Mutating a minibinder against an archaeal methyltransferase domain protein

The starting design is an 80-residue minibinder that lies against an exposed strand and the following loop of its target, an archaeal methyltransferase type 11 domain-containing protein. All structures and binding outcomes described here come from computation, not experiment.

Target sequence: MLKAIKAKELYDKTAKLYNPRYRRIQFDKYKIALHDQLLDGEILDLGSGTGLLSKFLGKRIHQVDVSKGMLLLSRGRRVQADISKLPFRANKFDYVLSFSALMNAENPEAAVKEVKRVLKPGGTFIVTYLKSFDFTDILKRHFKLIDSRDCGEDVCFILKN

Starting binder sequence: MKYALEVLFDGDFSDLLDILKKNGLDKPDQISKIIGKREDGGYHFIIEVMNKKNLELLKKIAKKYSKLFTVIRSYPVPEN

The binder's second strand pairs with the target's backbone, Ile34 and Gly36 bonding to target Gln80, and Arg38 to target Lys85. Binder Phe13, on the first helix, rests among target Arg77, Arg78, Val79, Pro87 and Phe88, while Tyr43 and Phe45 from the binder's third strand also cover Pro87. Nearby, binder Asp12 and Asp15 form salt bridges with target Arg89. This is the first working design, and each mutant is built from and compared with the working design of the moment.

The first mutation, N54F, replaces an asparagine on the binder's second helix that has no lasting contact with the target. The predicted effect on binding is detrimental. Phe54 does not reach the target either, and the contacts offer no explanation for the decline. The mutation is dropped.

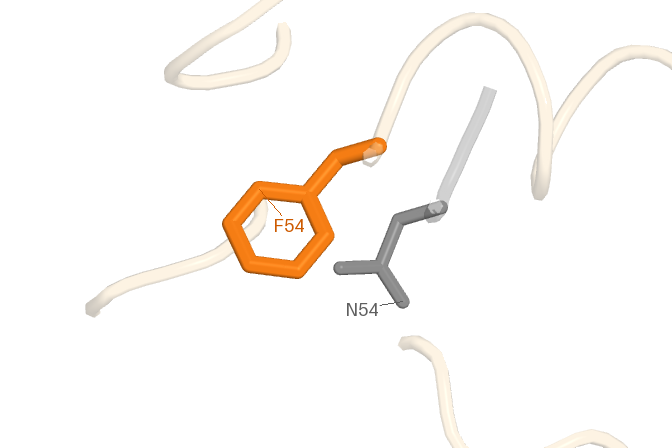
The N54F site, with no target residue near enough to draw; close-ups show old side chains in gray, new ones in orange and target residues in blue. Dashes in these pictures mark polar contacts in a single prediction; the text follows the consensus of the predictions, so the two can differ.

The next mutant combines D12Y and R38Q. Binder Asp12, in a loop, lies against target Phe88 and engages both the charge and backbone of Arg89. Binder Arg38 bridges to target Glu114 but also sits against the like-charged Lys85 and Arg117. Together, the mutations are predicted to weaken binding greatly. No reliable bound arrangement emerges. Losing the acid beside Arg89 is a plausible cause, although the two changes cannot be separated.

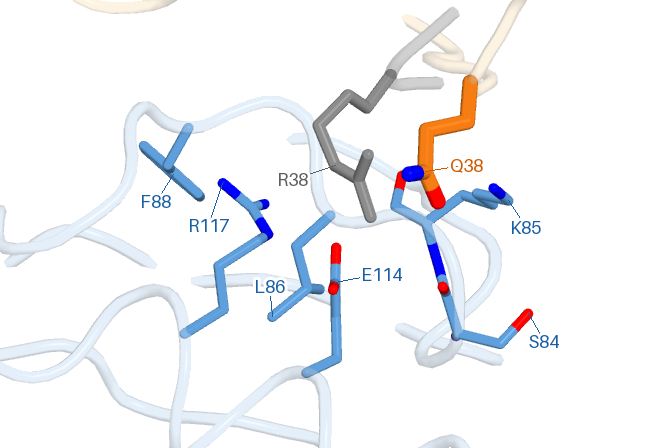
R38Q, overlaid on the earlier pose, near target Lys85, Glu114 and Arg117.

F13Y and P28W add a hydroxyl to the binder ring nestled between target Val79 and Pro87, and replace a loop proline with no steady target contact. Scoring this mutant suggests far poorer binding. Its position on the target is uncertain. The hydroxyl may fit badly, or removing proline may disturb the binder's loop.

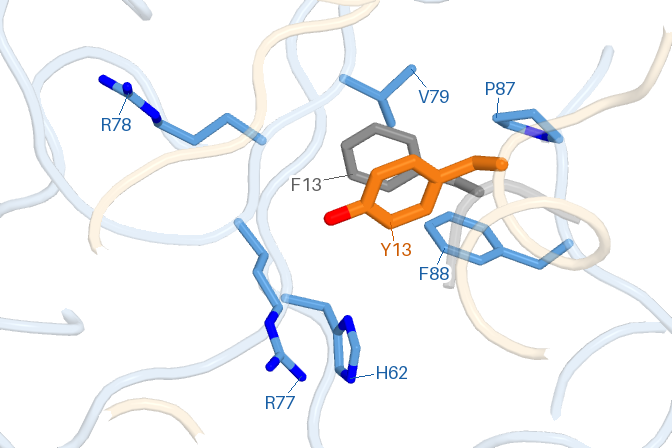
F13Y among target Arg77, Arg78, Val79, Pro87 and Phe88.

D12E lengthens the binder acid beside target Arg89, and is paired with S32N at a second-strand serine that only grazes target Leu73. The modelled effect is strongly detrimental, and again the binder cannot be placed with confidence. Since glutamate preserves the charge, the short reach of aspartate may matter, though Asn32 could also be responsible.

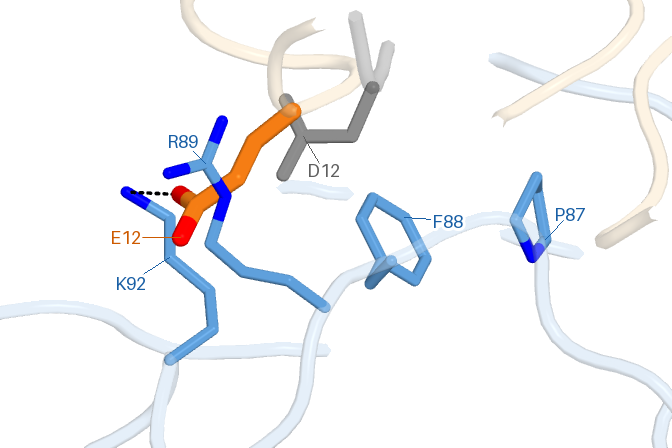
D12E beside target Pro87, Phe88, Arg89 and Lys92.

R38W and F45L alter the binder arginine that bridges to target Glu114 and the phenylalanine resting on target Pro87. The pair is expected to weaken binding sharply, and yields no dependable complex. Aromatic faces pack well on proline rings, so leucine may be a poor substitute; the bulky tryptophan is another suspect. The starting design remains the working design.

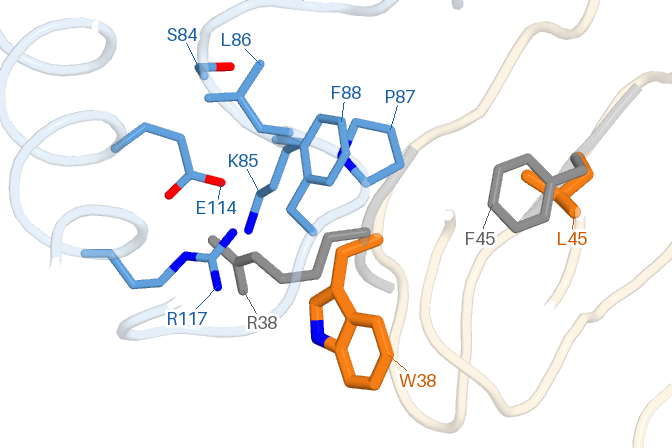
R38W and F45L, overlaid on the earlier pose, near target Lys85, Pro87, Glu114 and Arg117.

K21E reverses a charge on the binder's first helix, where Lys21 makes no persistent target contact. Scoring the mutation suggests better binding. Glu21 forms salt bridges with target Arg60 and Arg77, and binder Asp18 now pairs with Arg77 too. The likely reason is that an acid complements a basic patch that would tend to repel lysine. This mutant becomes the working design.

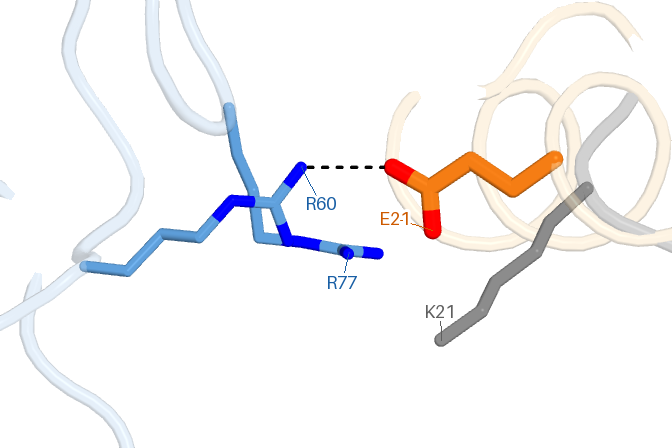
K21E with target Arg60 and Arg77.

K2F changes a lysine near the binder's amino terminus, without stable target contacts, while D12Q neutralizes the aspartate beside target Arg89. Their computed effect is severely detrimental, with no trustworthy placement of the binder. Tyrosine, glutamate and glutamine at position 12 have now all accompanied this result. That points to a need for aspartate, although each came with a second mutation.

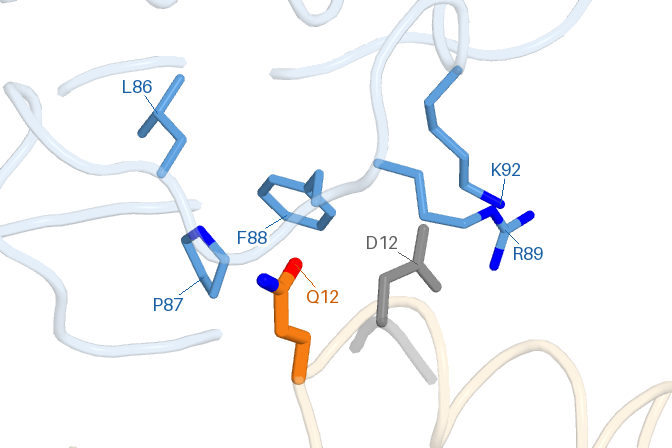
D12Q near target Phe88, Arg89 and Lys92.

F13Y is next made alone. In the working design, binder Phe13 touches target His62 as well as Arg77, Arg78, Val79, Pro87 and Phe88. The mutation is predicted to weaken binding greatly. Tyr13 keeps most of this packing and adds a hydrogen bond to the backbone of target Arg78, but loses His62, and binder Asp18 and Glu21 both part from target Arg77. Accommodating the hydroxyl may shift the helix. An added hydrogen bond need not repay what it displaces.

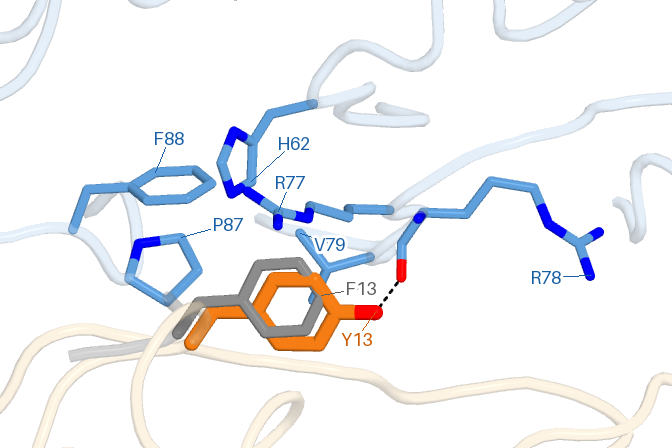
F13Y with target His62, Arg77, Arg78, Val79, Pro87 and Phe88.

The following mutant carries K33M and Y43W. Binder Lys33, on the second strand, just brushes target Gln80; Tyr43 packs against target Pro87 and Phe88 and hydrogen-bonds to the backbone of Phe88 and Arg89. Scoring suggests poorer binding. Met33 gains packing against target Lys68, Leu71 and Leu72, binder Glu48 pairs with target Lys68, and binder Ser32 bonds to target Arg78. However, Trp43 touches Pro87 and Arg89 without reaching Phe88, and the salt bridges from the helix to target Arg77 disappear. The binder may be tilting toward one edge of the site at the other's expense.

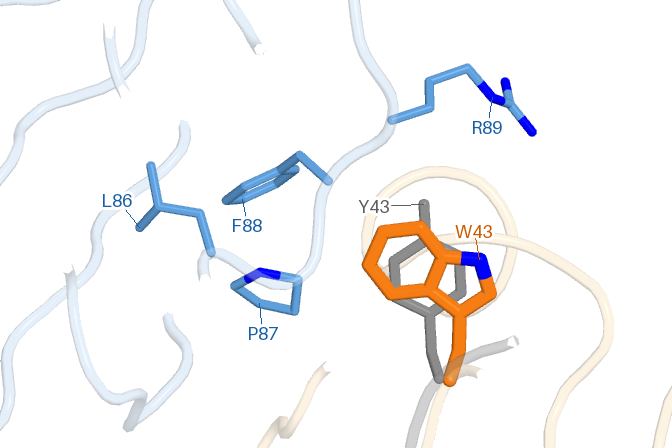
Y43W against target Leu86, Pro87, Phe88 and Arg89.

I35N and Y43R replace a binder strand isoleucine lying on target Gln80 and the tyrosine covering target Pro87 and Phe88. The predicted effect is strongly detrimental. Asn35 exchanges packing for a hydrogen bond to the Gln80 backbone. Arg43 loses Phe88 and brings positive charge near target Arg117, while binder Phe13 no longer packs on Pro87. Reduced nonpolar contact and charge repulsion probably both contribute.

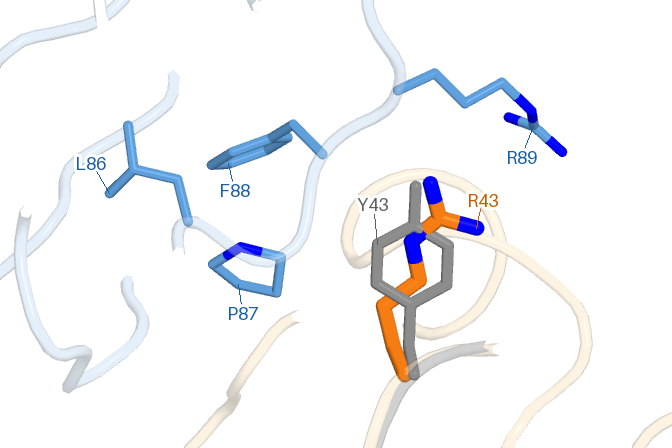
Y43R beside target Pro87, Phe88 and Arg89.

S14T adds a methyl group to a binder helix serine that hydrogen-bonds to target Arg77 and Lys92, and F45K replaces a ring on target Pro87. The mutations are expected to weaken binding severely, and no convincing complex forms in the model. Lysine seems ill suited to a nonpolar contact surrounded by basic residues, but threonine may also crowd the site.

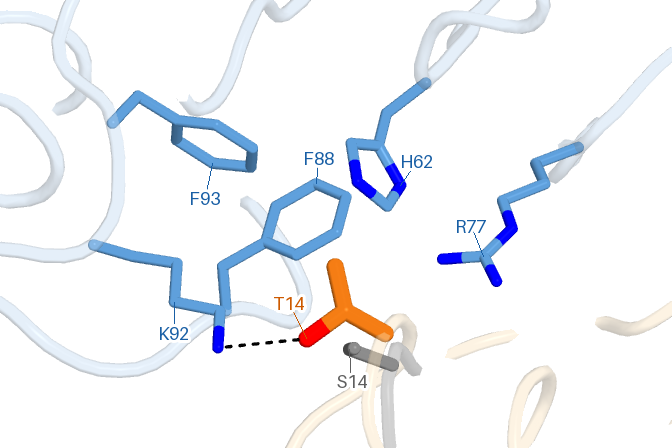
S14T near target His62, Arg77, Phe88 and Lys92.

F13Y is now paired with E21A, changing both the binder ring beside target Val79 and the acid bridging target Arg60 and Arg77. Scoring suggests poorer binding. Tyr13 again bonds to the Arg78 backbone and leaves His62, which instead hydrogen-bonds to binder Ser14. Ala21 makes no lasting contact, and binder Asp18 loses its salt bridge. The decline is smaller than with F13Y alone, which the contacts do not clearly explain.

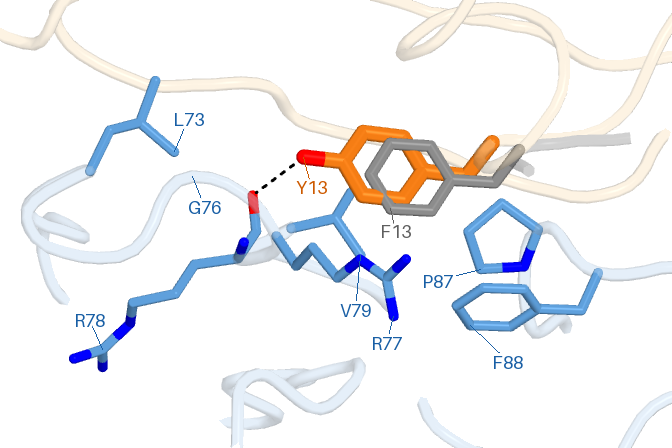
F13Y near target Arg77, Arg78, Val79, Pro87 and Phe88.

R38K shortens the binder's basic side chain beside target Lys85, Glu114 and Arg117. It comes with N80Q at the binder's carboxyl terminus, whose backbone bonds to target Lys6. The computed effect is roughly neutral. Lys38 keeps the backbone bond to Lys85, shedding both the Glu114 salt bridge and the close approach to Lys85's charge, so loss and relief may cancel. Binder Gln80 only skims target Lys3. The K21E mutant remains the working design.

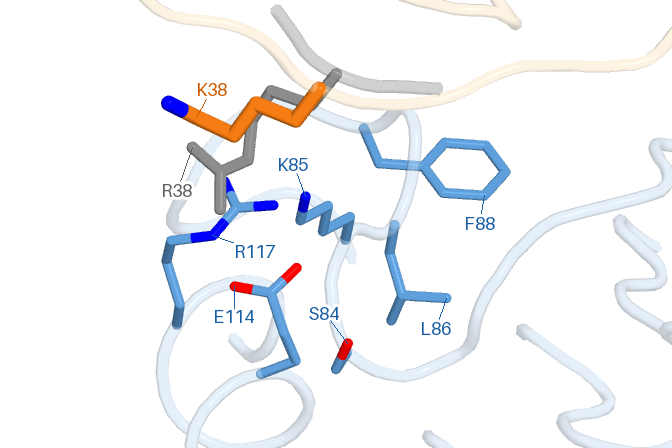
R38K with target Lys85, Glu114 and Arg117.

E21K and R38P return lysine to the binder position facing target Arg60 and Arg77, and put proline where the binder strand bonds to target Lys85. The pair is predicted to weaken binding greatly, leaving the binder without a well-defined position. Undoing the favorable charge reversal probably contributes, and the result does not establish that proline itself is harmful.

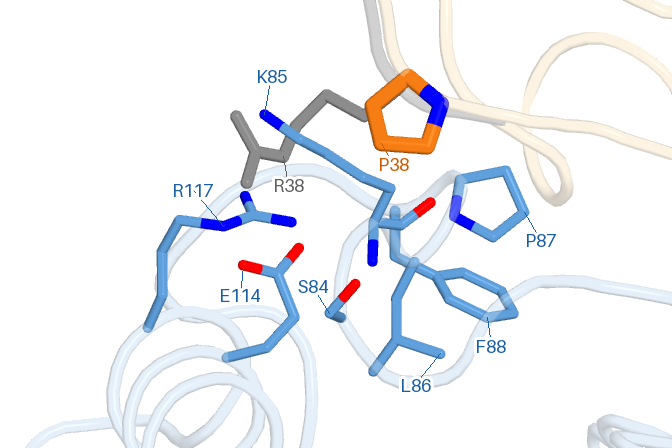
R38P, overlaid on the earlier pose, near target Lys85, Glu114 and Arg117.

L17A trims a binder helix leucine resting on target Arg77, and K33N replaces the strand lysine that brushes target Gln80. Scoring this mutant suggests better binding. Ala17 still touches Arg77, while Asn33 hydrogen-bonds to Gln80 and lies against target Lys68. Binder Glu48 gains a salt bridge to Lys68, and binder Ser14 packs against target His62. Removing a positive charge near Lys68 may help, as may letting the helix settle closer, but neither mutation is tested alone. Both join K21E in the working design.

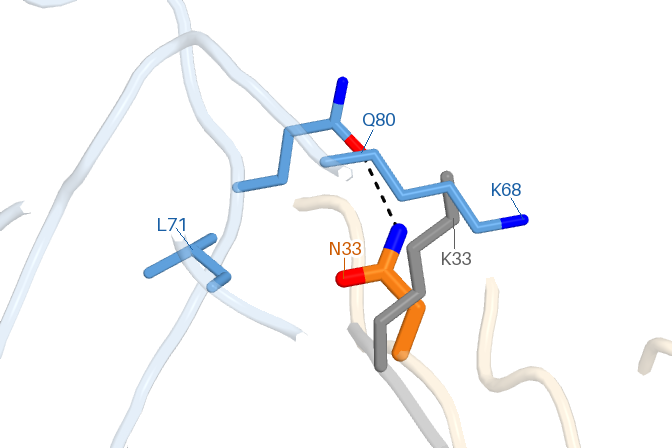
K33N with target Lys68, Leu71 and Gln80.

R38P is then combined with Y43F. Binder Arg38 still bridges to target Glu114 near the like charges of Lys85 and Arg117, but no longer makes its backbone bond to Lys85. Binder Tyr43 covers target Pro87 and Phe88 and bonds to that loop's backbone. The predicted effect is favorable. Pro38 packs against Lys85, and Phe43 contacts Pro87, Phe88 and Arg89, although binder Ser14 loses its bond to target Arg77. Proline probably relieves repulsion, and its inability to donate a backbone hydrogen bond may cost little here. Phenylalanine preserves the six-membered ring, suggesting that the hydroxyl is dispensable. The credit cannot be divided, and both mutations are kept.

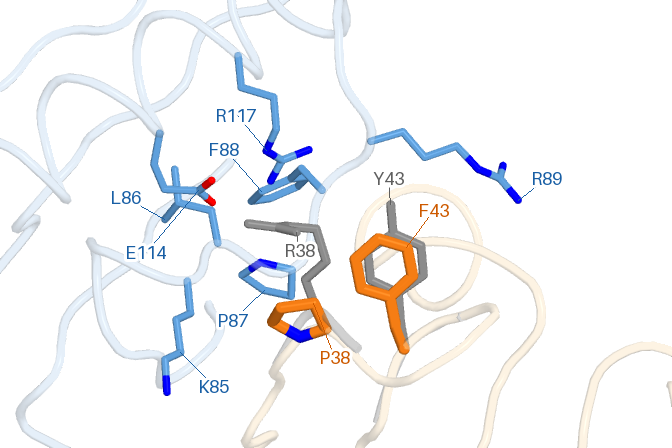
R38P and Y43F with target Lys85, Pro87, Phe88, Arg89, Glu114 and Arg117.

This mutant is the best design overall. It carries L17A, K21E, K33N, R38P and Y43F, has a confidently modelled interface, and is predicted to bind far better than the starting design.

Final binder sequence: MKYALEVLFDGDFSDLADILEKNGLDKPDQISNIIGKPEDGGFHFIIEVMNKKNLELLKKIAKKYSKLFTVIRSYPVPEN

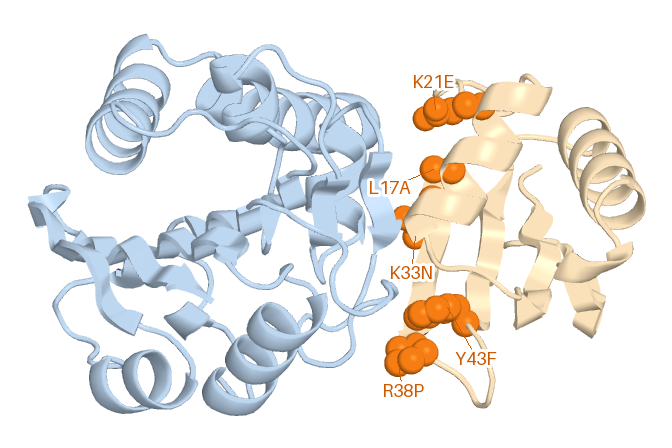
The whole final complex, with the target in pale blue, the binder in pale orange and the mutated side chains as orange spheres.

For this target, the predictions favor a binder that pairs a strand with target Gln80, through binder Ile34 and Gly36, and covers target Val79, Pro87 and Phe88 with nonpolar rings. Phenylalanine suits binder positions 13, 43 and 45, with the clearest evidence at 13, where even tyrosine is disfavored. The basic rim of the site calls for acids: binder Asp12 and Asp15 by target Arg89, Asp18 and Glu21 by target Arg77, and Glu48 by target Lys68. Compact, uncharged residues fit the edges, namely Ala17, Asn33 and Pro38, though each was gained as part of a pair. The predictions argue against replacing Asp12, enlarging the central rings, exchanging them for positive side chains, or gaining a new contact at the cost of the salt bridges to target Arg77.